The target is a DUF4352 domain-containing protein from Microbacterium, possibly one domain of it, and the binder is a nanobody.

Target sequence: MLVCAWFVSGATPDGERRLEDPFIVPAAVSTSVEGRNLGIEVTSLVLADRVSTGGWWAEGTFLVVELDAWAVRTESPAALSVANLVIGDDTYSASERPGDYDDDASLAGRGLFLEHPLAGAIVFELPADVATAHGTLRLALSGEVADSVIVVPVDFAGLEHRAEQALPDVAWANP

Starting nanobody, the first template: QVQLQESGGGLVQPGGSLRLSCAASGTIFSYLTLGWYRQAPGKERELVASILPSGNTNYAESVEGRFTISRDNVKNTLYLQMNSLKPEDTAMYYCRDSVYLSWGQGTQVTVSS

The structures here are computed models, and whether each change strengthens, weakens or preserves binding is likewise a computational judgement, not a measurement. Residues are numbered sequentially along each chain.

### Candidate 1: Y31F + I51G

Both changes are in the binder. Y31, in CDR1, packs against the target's P26; I51, in CDR2, makes only slight contact with the target's H134. Phenylalanine removes the tyrosine's hydroxyl, and glycine removes the isoleucine side chain entirely. The pair is predicted to bind far worse, and the template stays. The model settles on no reliable pose, so new contacts cannot be read. Glycine may leave the loop too flexible, but the two changes are not separated.

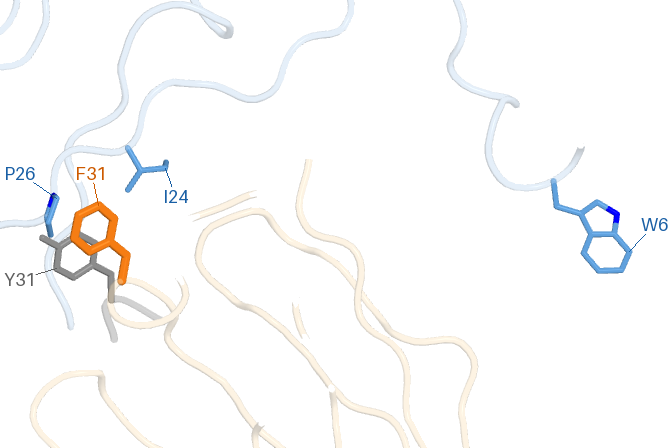
Close-up of Y31F, with target residues W6, I24 and P26: old side chain gray, new one orange, target blue. Throughout, dashed lines are the polar contacts of just the one model drawn; the text counts only contacts that most of the models share.

### Candidate 2: Y31M + S50N

Methionine replaces the same Y31, with its packing on target P26. In CDR2, asparagine replaces S50, which hydrogen-bonds to target H134 and packs against it. Computed binding goes down sharply, so the template is kept. Again the binding pose is too uncertain to interpret. Asparagine is still polar but larger than serine, so position 50 may have little room to spare.

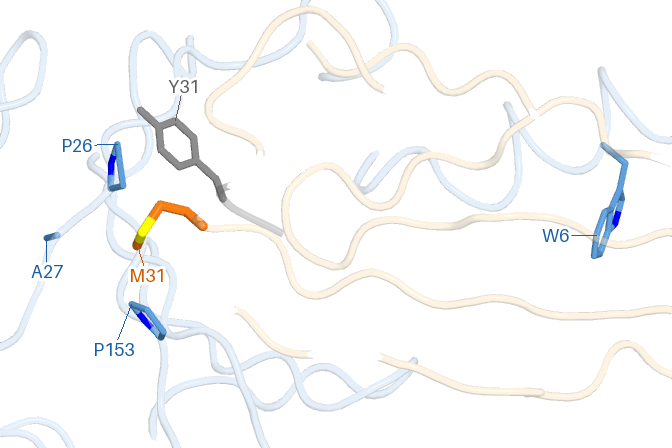
Close-up of Y31M, with target residues W6, P26, A27 and P153.

### Candidate 3: N56F + V99I

N56, in CDR2, hydrogen-bonds to target H134. V99, in CDR3, packs on target I24, while its backbone hydrogen-bonds to target R138. This candidate ranks far worse than the template, which remains in place. No dependable arrangement emerges at the interface. The phenylalanine side chain cannot form the hydrogen bond that N56 makes, a plausible cost, though V99I may contribute too.

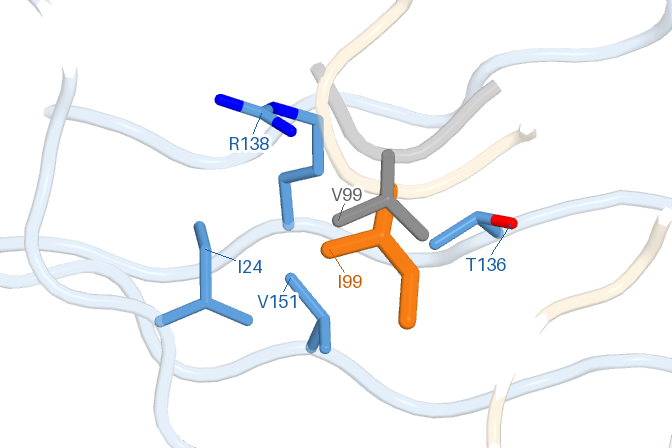
Close-up of V99I, with target residues I24, T136, R138 and V151.

### Candidate 4: P53W + T57Y

Two CDR2 residues gain large aromatic rings. P53 packs on target P153, and T57 only grazes target H134. The combination is predicted to be very harmful, and the template does not change. The model cannot place the candidate with confidence. Crowding by the added bulk is a reasonable guess, but neither change is tested alone.

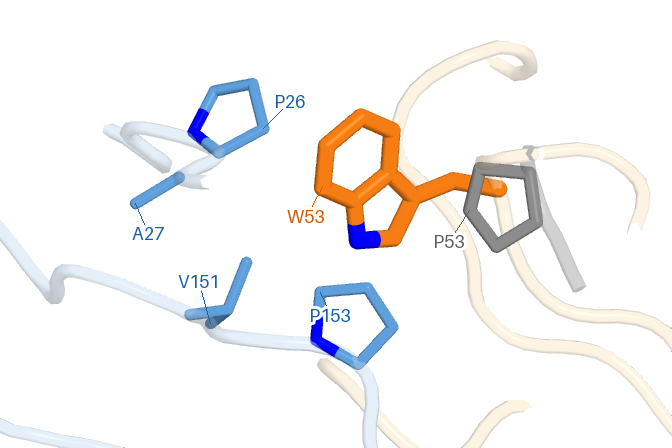
Close-up of P53W, with target residues P26, A27, V151 and P153.

### Candidate 5: T57Y + S98L

T57Y returns with a different partner. S98, in CDR3, lies close to target V86, G88 and T136 without firm contact. The pair is expected to reduce affinity greatly, leaving the template as it was. The predicted pose is not trustworthy enough to show what the new side chains touch. Leucine trades a polar side chain for a greasy one, which may not suit position 98; T57Y remains an equal suspect.

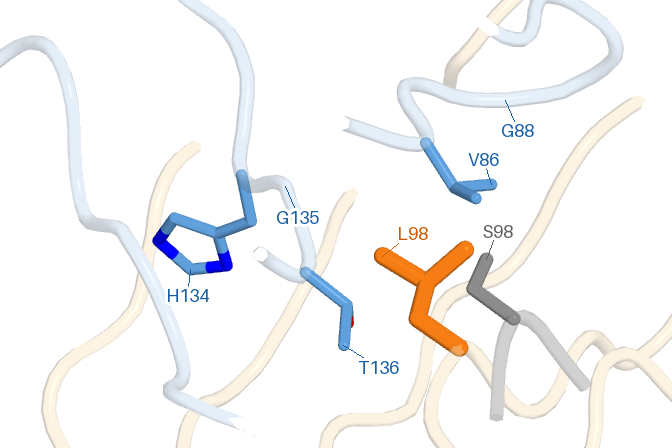
Close-up of S98L, with target residues V86, G88, H134, G135 and T136.

### Candidate 6: P53S + N58K

At P53, which packs on target P153, serine offers a smaller, polar side chain. At N58, also in CDR2, lysine replaces a side chain that hydrogen-bonds to the backbone of target T132 and packs on target H134. Computed binding falls a long way; the template holds. No clear pose is available. Lysine is longer and positively charged, so it may be a poor stand-in for N58.

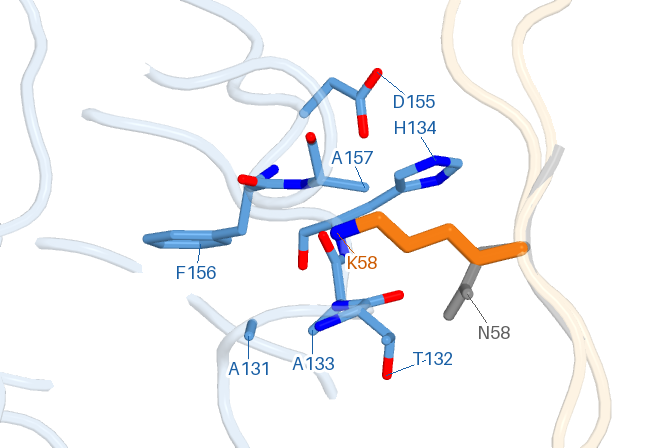
Close-up of N58K, laid onto the earlier design's pose, with target residues A131, T132, A133, H134, D155, F156 and A157.

### Candidate 7: S50P + T57N

S50 has its hydrogen bond and packing with target H134; T57 makes slight contact with the same residue. Proline and asparagine take their places. The candidate ranks far worse, and the template carries on. The model gives no firm view of the new interface. Proline's side chain cannot hydrogen-bond, so the loss of S50's bond is a likely contributor.

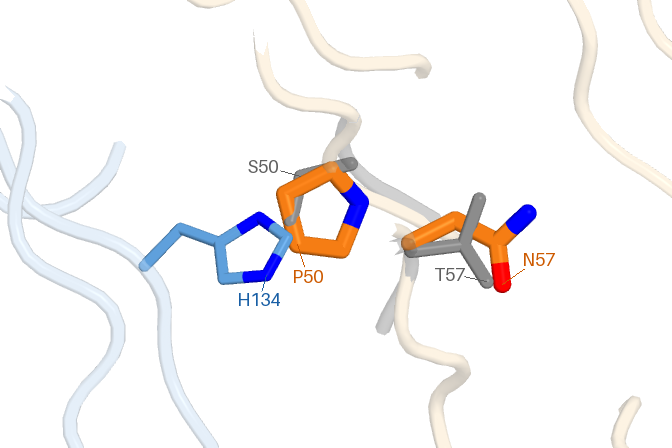
Close-up of S50P and T57N, laid onto the earlier design's pose, with target residue H134.

### Candidate 8: S50R + R96F

Arginine replaces S50, the partner of target H134. In CDR3, phenylalanine replaces R96, whose side chain hydrogen-bonds to the backbone of target G88. Predicted binding is much worse, so the template stands. The pose is once more unresolved. Arginine is far larger than serine and positively charged, which may be hard to accommodate at position 50.

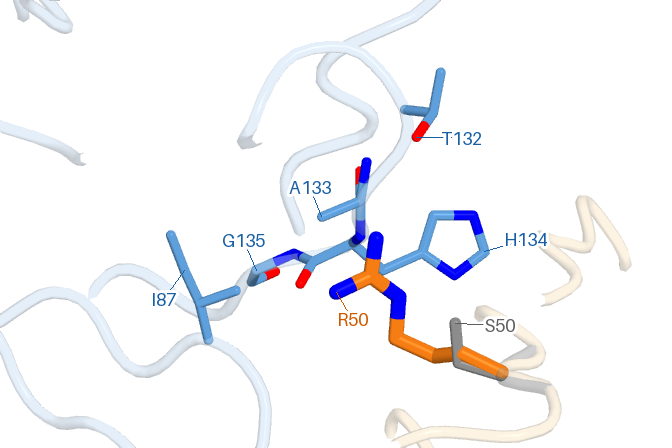
Close-up of S50R, laid onto the earlier design's pose, with target residues I87, T132, A133, H134 and G135.

### Candidate 9: N56S + S98D

N56 hydrogen-bonds to target H134, and S98 has only loose contact with target V86, G88 and T136. Serine is smaller than asparagine but still polar; aspartate adds a negative charge. This pair is predicted to bind better and becomes the new template. S56 now hydrogen-bonds to both H134 and D155 of the target, while D98 packs on target V86. The extra polar contact at 56 may help, but the credit cannot be divided.

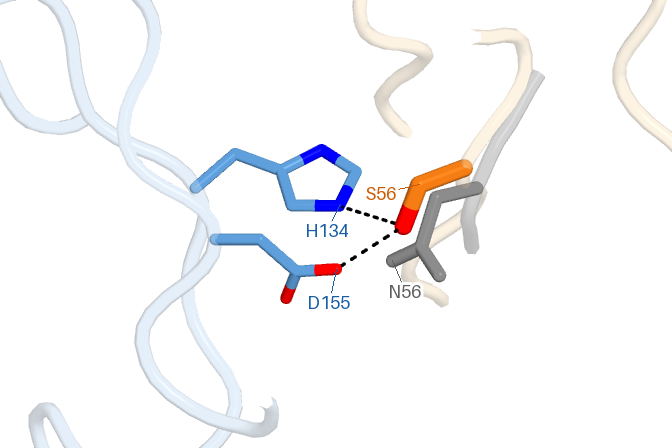
Close-up of N56S, with target residues H134 and D155.

### Candidate 10: L52H + N58Y

L52, in CDR2, packs on target H134 and D155. N58 has its hydrogen bond to the backbone of target T132 and its packing on H134. The two changes together are expected to reduce affinity strongly, and the template is retained. H52 reaches target H134, P153 and D155, and the backbone of S56 gains a hydrogen bond to H134. Y58, however, packs only on target A133. The loss of N58's contacts may outweigh the gains.

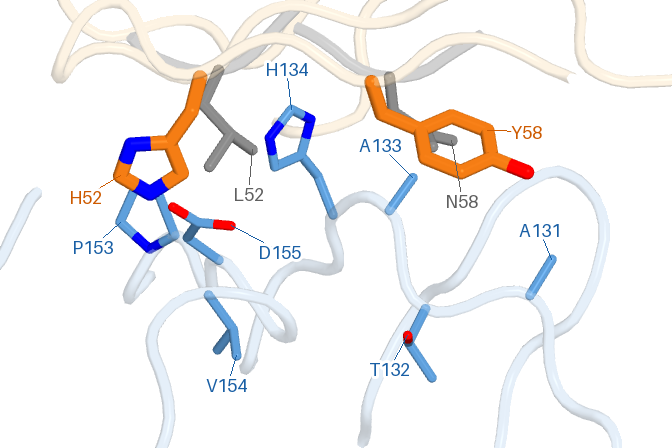
Close-up of L52H and N58Y, with target residues A131, T132, A133, H134, P153, V154 and D155.

### Candidate 11: I51F + S56N

I51 makes slight contact with target H134, and S56 hydrogen-bonds to target H134 and D155. The candidate ranks worse, so the template is unchanged. Neither new side chain holds a steady contact, and the pose shifts. L47 now packs on H134, N58 hydrogen-bonds to D155 and D98 to H134, but S50 loses its hydrogen bond to H134, and L52 and N58 lose their packing there. The bulkier side chains may disturb the loop.

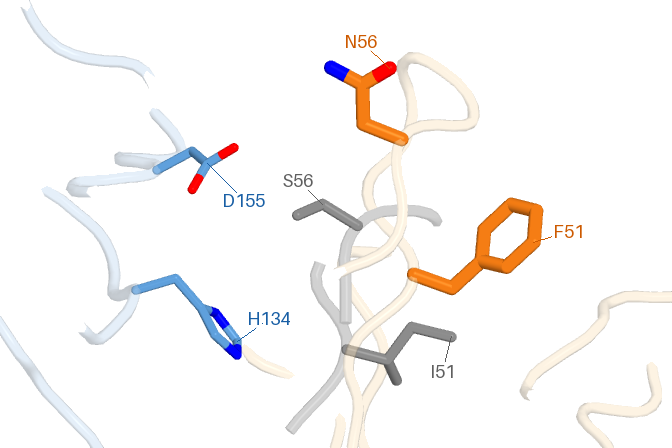
Close-up of S56N and I51F, with target residues H134 and D155.

### Candidate 12: T33L + L52H

T33, in CDR1, lies near target T136 and P153 with little contact; L52 packs on target H134 and D155. Computed binding goes up by a large margin, and this becomes the template. L33 packs on target H134, G135 and P153. H52 packs on H134, P153, V154 and D155, and its side chain hydrogen-bonds to the backbone of P153. The pose shifts: D98's backbone bonds to target R138, and V99 and Y100 pack on P26, while Y37 and R96 lose G88 and N58 loses H134. Leucine's larger greasy surface probably helps. Histidine at 52 also appears in candidate 10, so its value seems to depend on its partners.

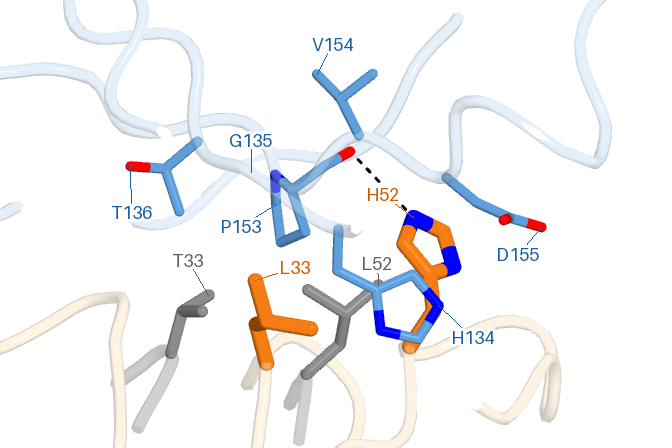
Close-up of L52H and T33L, with target residues H134, G135, T136, P153, V154 and D155.

### Candidate 13: Y31L + D98E

Y31 packs on target P26, and the backbone of D98 hydrogen-bonds to target R138. Leucine and glutamate are introduced. The pair is predicted to be helpful and is carried forward as the template. L31 still packs on P26, and E98 keeps the backbone bond to R138. These contacts are the same as before, so they do not explain the gain.

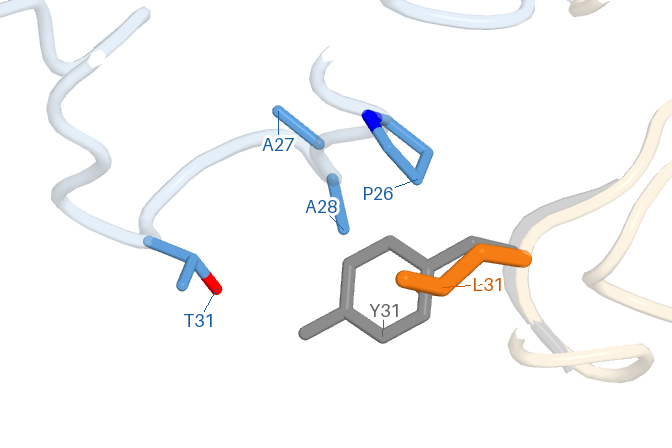
Close-up of Y31L, with target residues P26, A27, A28 and T31.

### Candidate 14: L33I + S50K

L33 packs on target H134, G135 and P153; S50 hydrogen-bonds to H134. Predicted affinity drops heavily, and the template is kept. I33 loses G135, and K50 packs on H134 without the hydrogen bond. L31 gains packing on target A27 and A28, but S56 loses its bonds to H134, and H52 exchanges its bond to the backbone of P153 for one to that of D155. Lysine's length and charge may upset this polar cluster.

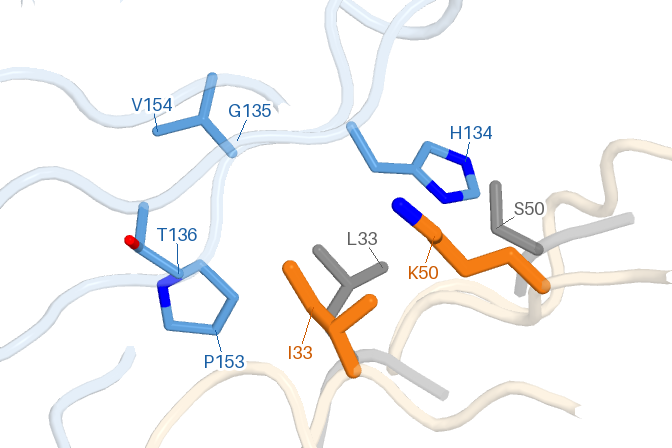
Close-up of L33I and S50K, with target residues H134, G135, T136, P153 and V154.

### Candidate 15: S50D + S54P

S50 hydrogen-bonds to target H134, and S54, also in CDR2, just brushes target D155. The outcome is a much worse predicted ranking; the template remains. D50 keeps the bond to H134 and packs there too, whereas P54 has no steady contact. H52 loses its bond to the backbone of P153, and S56 its backbone bond to H134. Proline's rigidity may disturb the loop, though S50D could also be at fault.

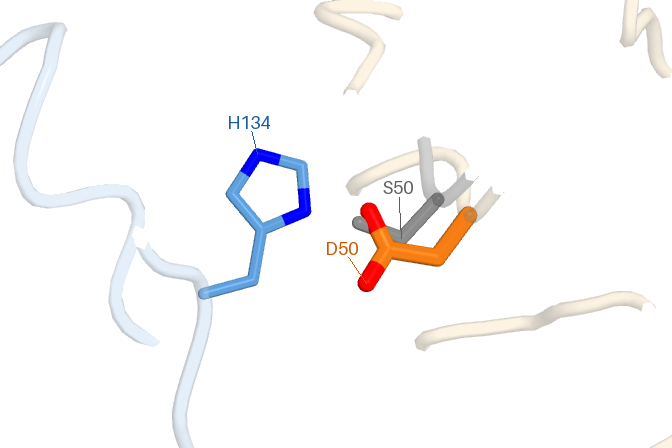
Close-up of S50D, with target residue H134.

### Candidate 16: L33A + H52L

L33 packs on target H134, G135 and P153. H52 packs on H134, P153, V154 and D155 and hydrogen-bonds to the backbone of P153. Their replacements are predicted to bind worse, so the template stays. A33 makes no steady contact, and L52 keeps only H134 and D155. N58 regains packing on H134 and R96 its bond to the backbone of G88, but S56 loses its backbone bond to H134. Alanine is probably too small to replace leucine's contacts.

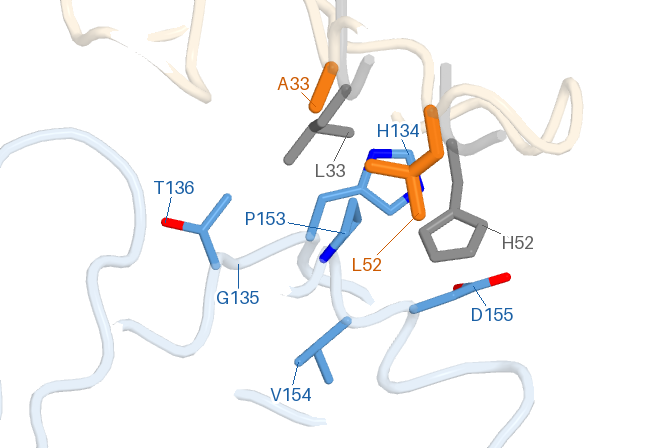
Close-up of H52L and L33A, with target residues H134, G135, T136, P153, V154 and D155.

### Candidate 17: T57K + V99L

T57 makes slight contact with target H134. V99 packs on target P26 and V151, and its backbone hydrogen-bonds to R138. The candidate is expected to reduce affinity, and the template is not replaced. K57 still only skims H134, and L99 keeps all of V99's contacts. The contacts therefore do not explain the loss.

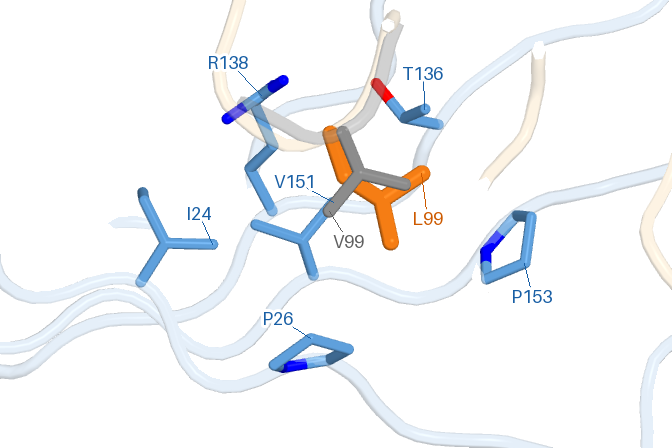
Close-up of V99L, with target residues I24, P26, T136, R138, V151 and P153.

### The final design

The best design is the template from candidate 13. It carries Y31L, T33L, L52H, N56S and S98E relative to the start, and is predicted to bind far better.

Final sequence: QVQLQESGGGLVQPGGSLRLSCAASGTIFSLLLLGWYRQAPGKERELVASIHPSGSTNYAESVEGRFTISRDNVKNTLYLQMNSLKPEDTAMYYCRDEVYLSWGQGTQVTVSS

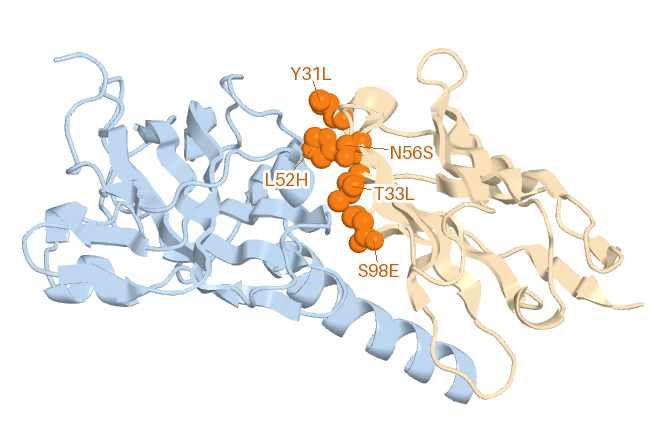
The whole final complex, with the target pale blue, the binder pale orange and the changed side chains as orange spheres.

### What this target wants from a binder

The predictions favor a greasy CDR1 against the target's P26, H134, G135 and P153. Leucine serves at 31 and 33; at 33, alanine and isoleucine both appear in weaker candidates, though never alone.

In CDR2, they favor small, polar side chains facing H134 and D155. Serine at 50 is the safest choice: asparagine, proline, arginine, lysine and aspartate all come with large predicted losses, each alongside another change. Serine also looks best at 56, where it can reach both target residues. Histidine at 52 can bridge H134, P153, V154 and D155, but does well only alongside L33. P53, N58 and T57 are best left alone, since every candidate altering them ranks worse.

In CDR3, an acidic residue at 98 accompanies both gains there, while leucine accompanies a loss. Valine at 99 is preferable to isoleucine or leucine, though the contacts do not show why.

The things to avoid are bulk or positive charge at 50, loss of the small polar side chain at 56, and glycine or phenylalanine at 51. Because every candidate pairs two changes, these are leanings to test singly, not rules.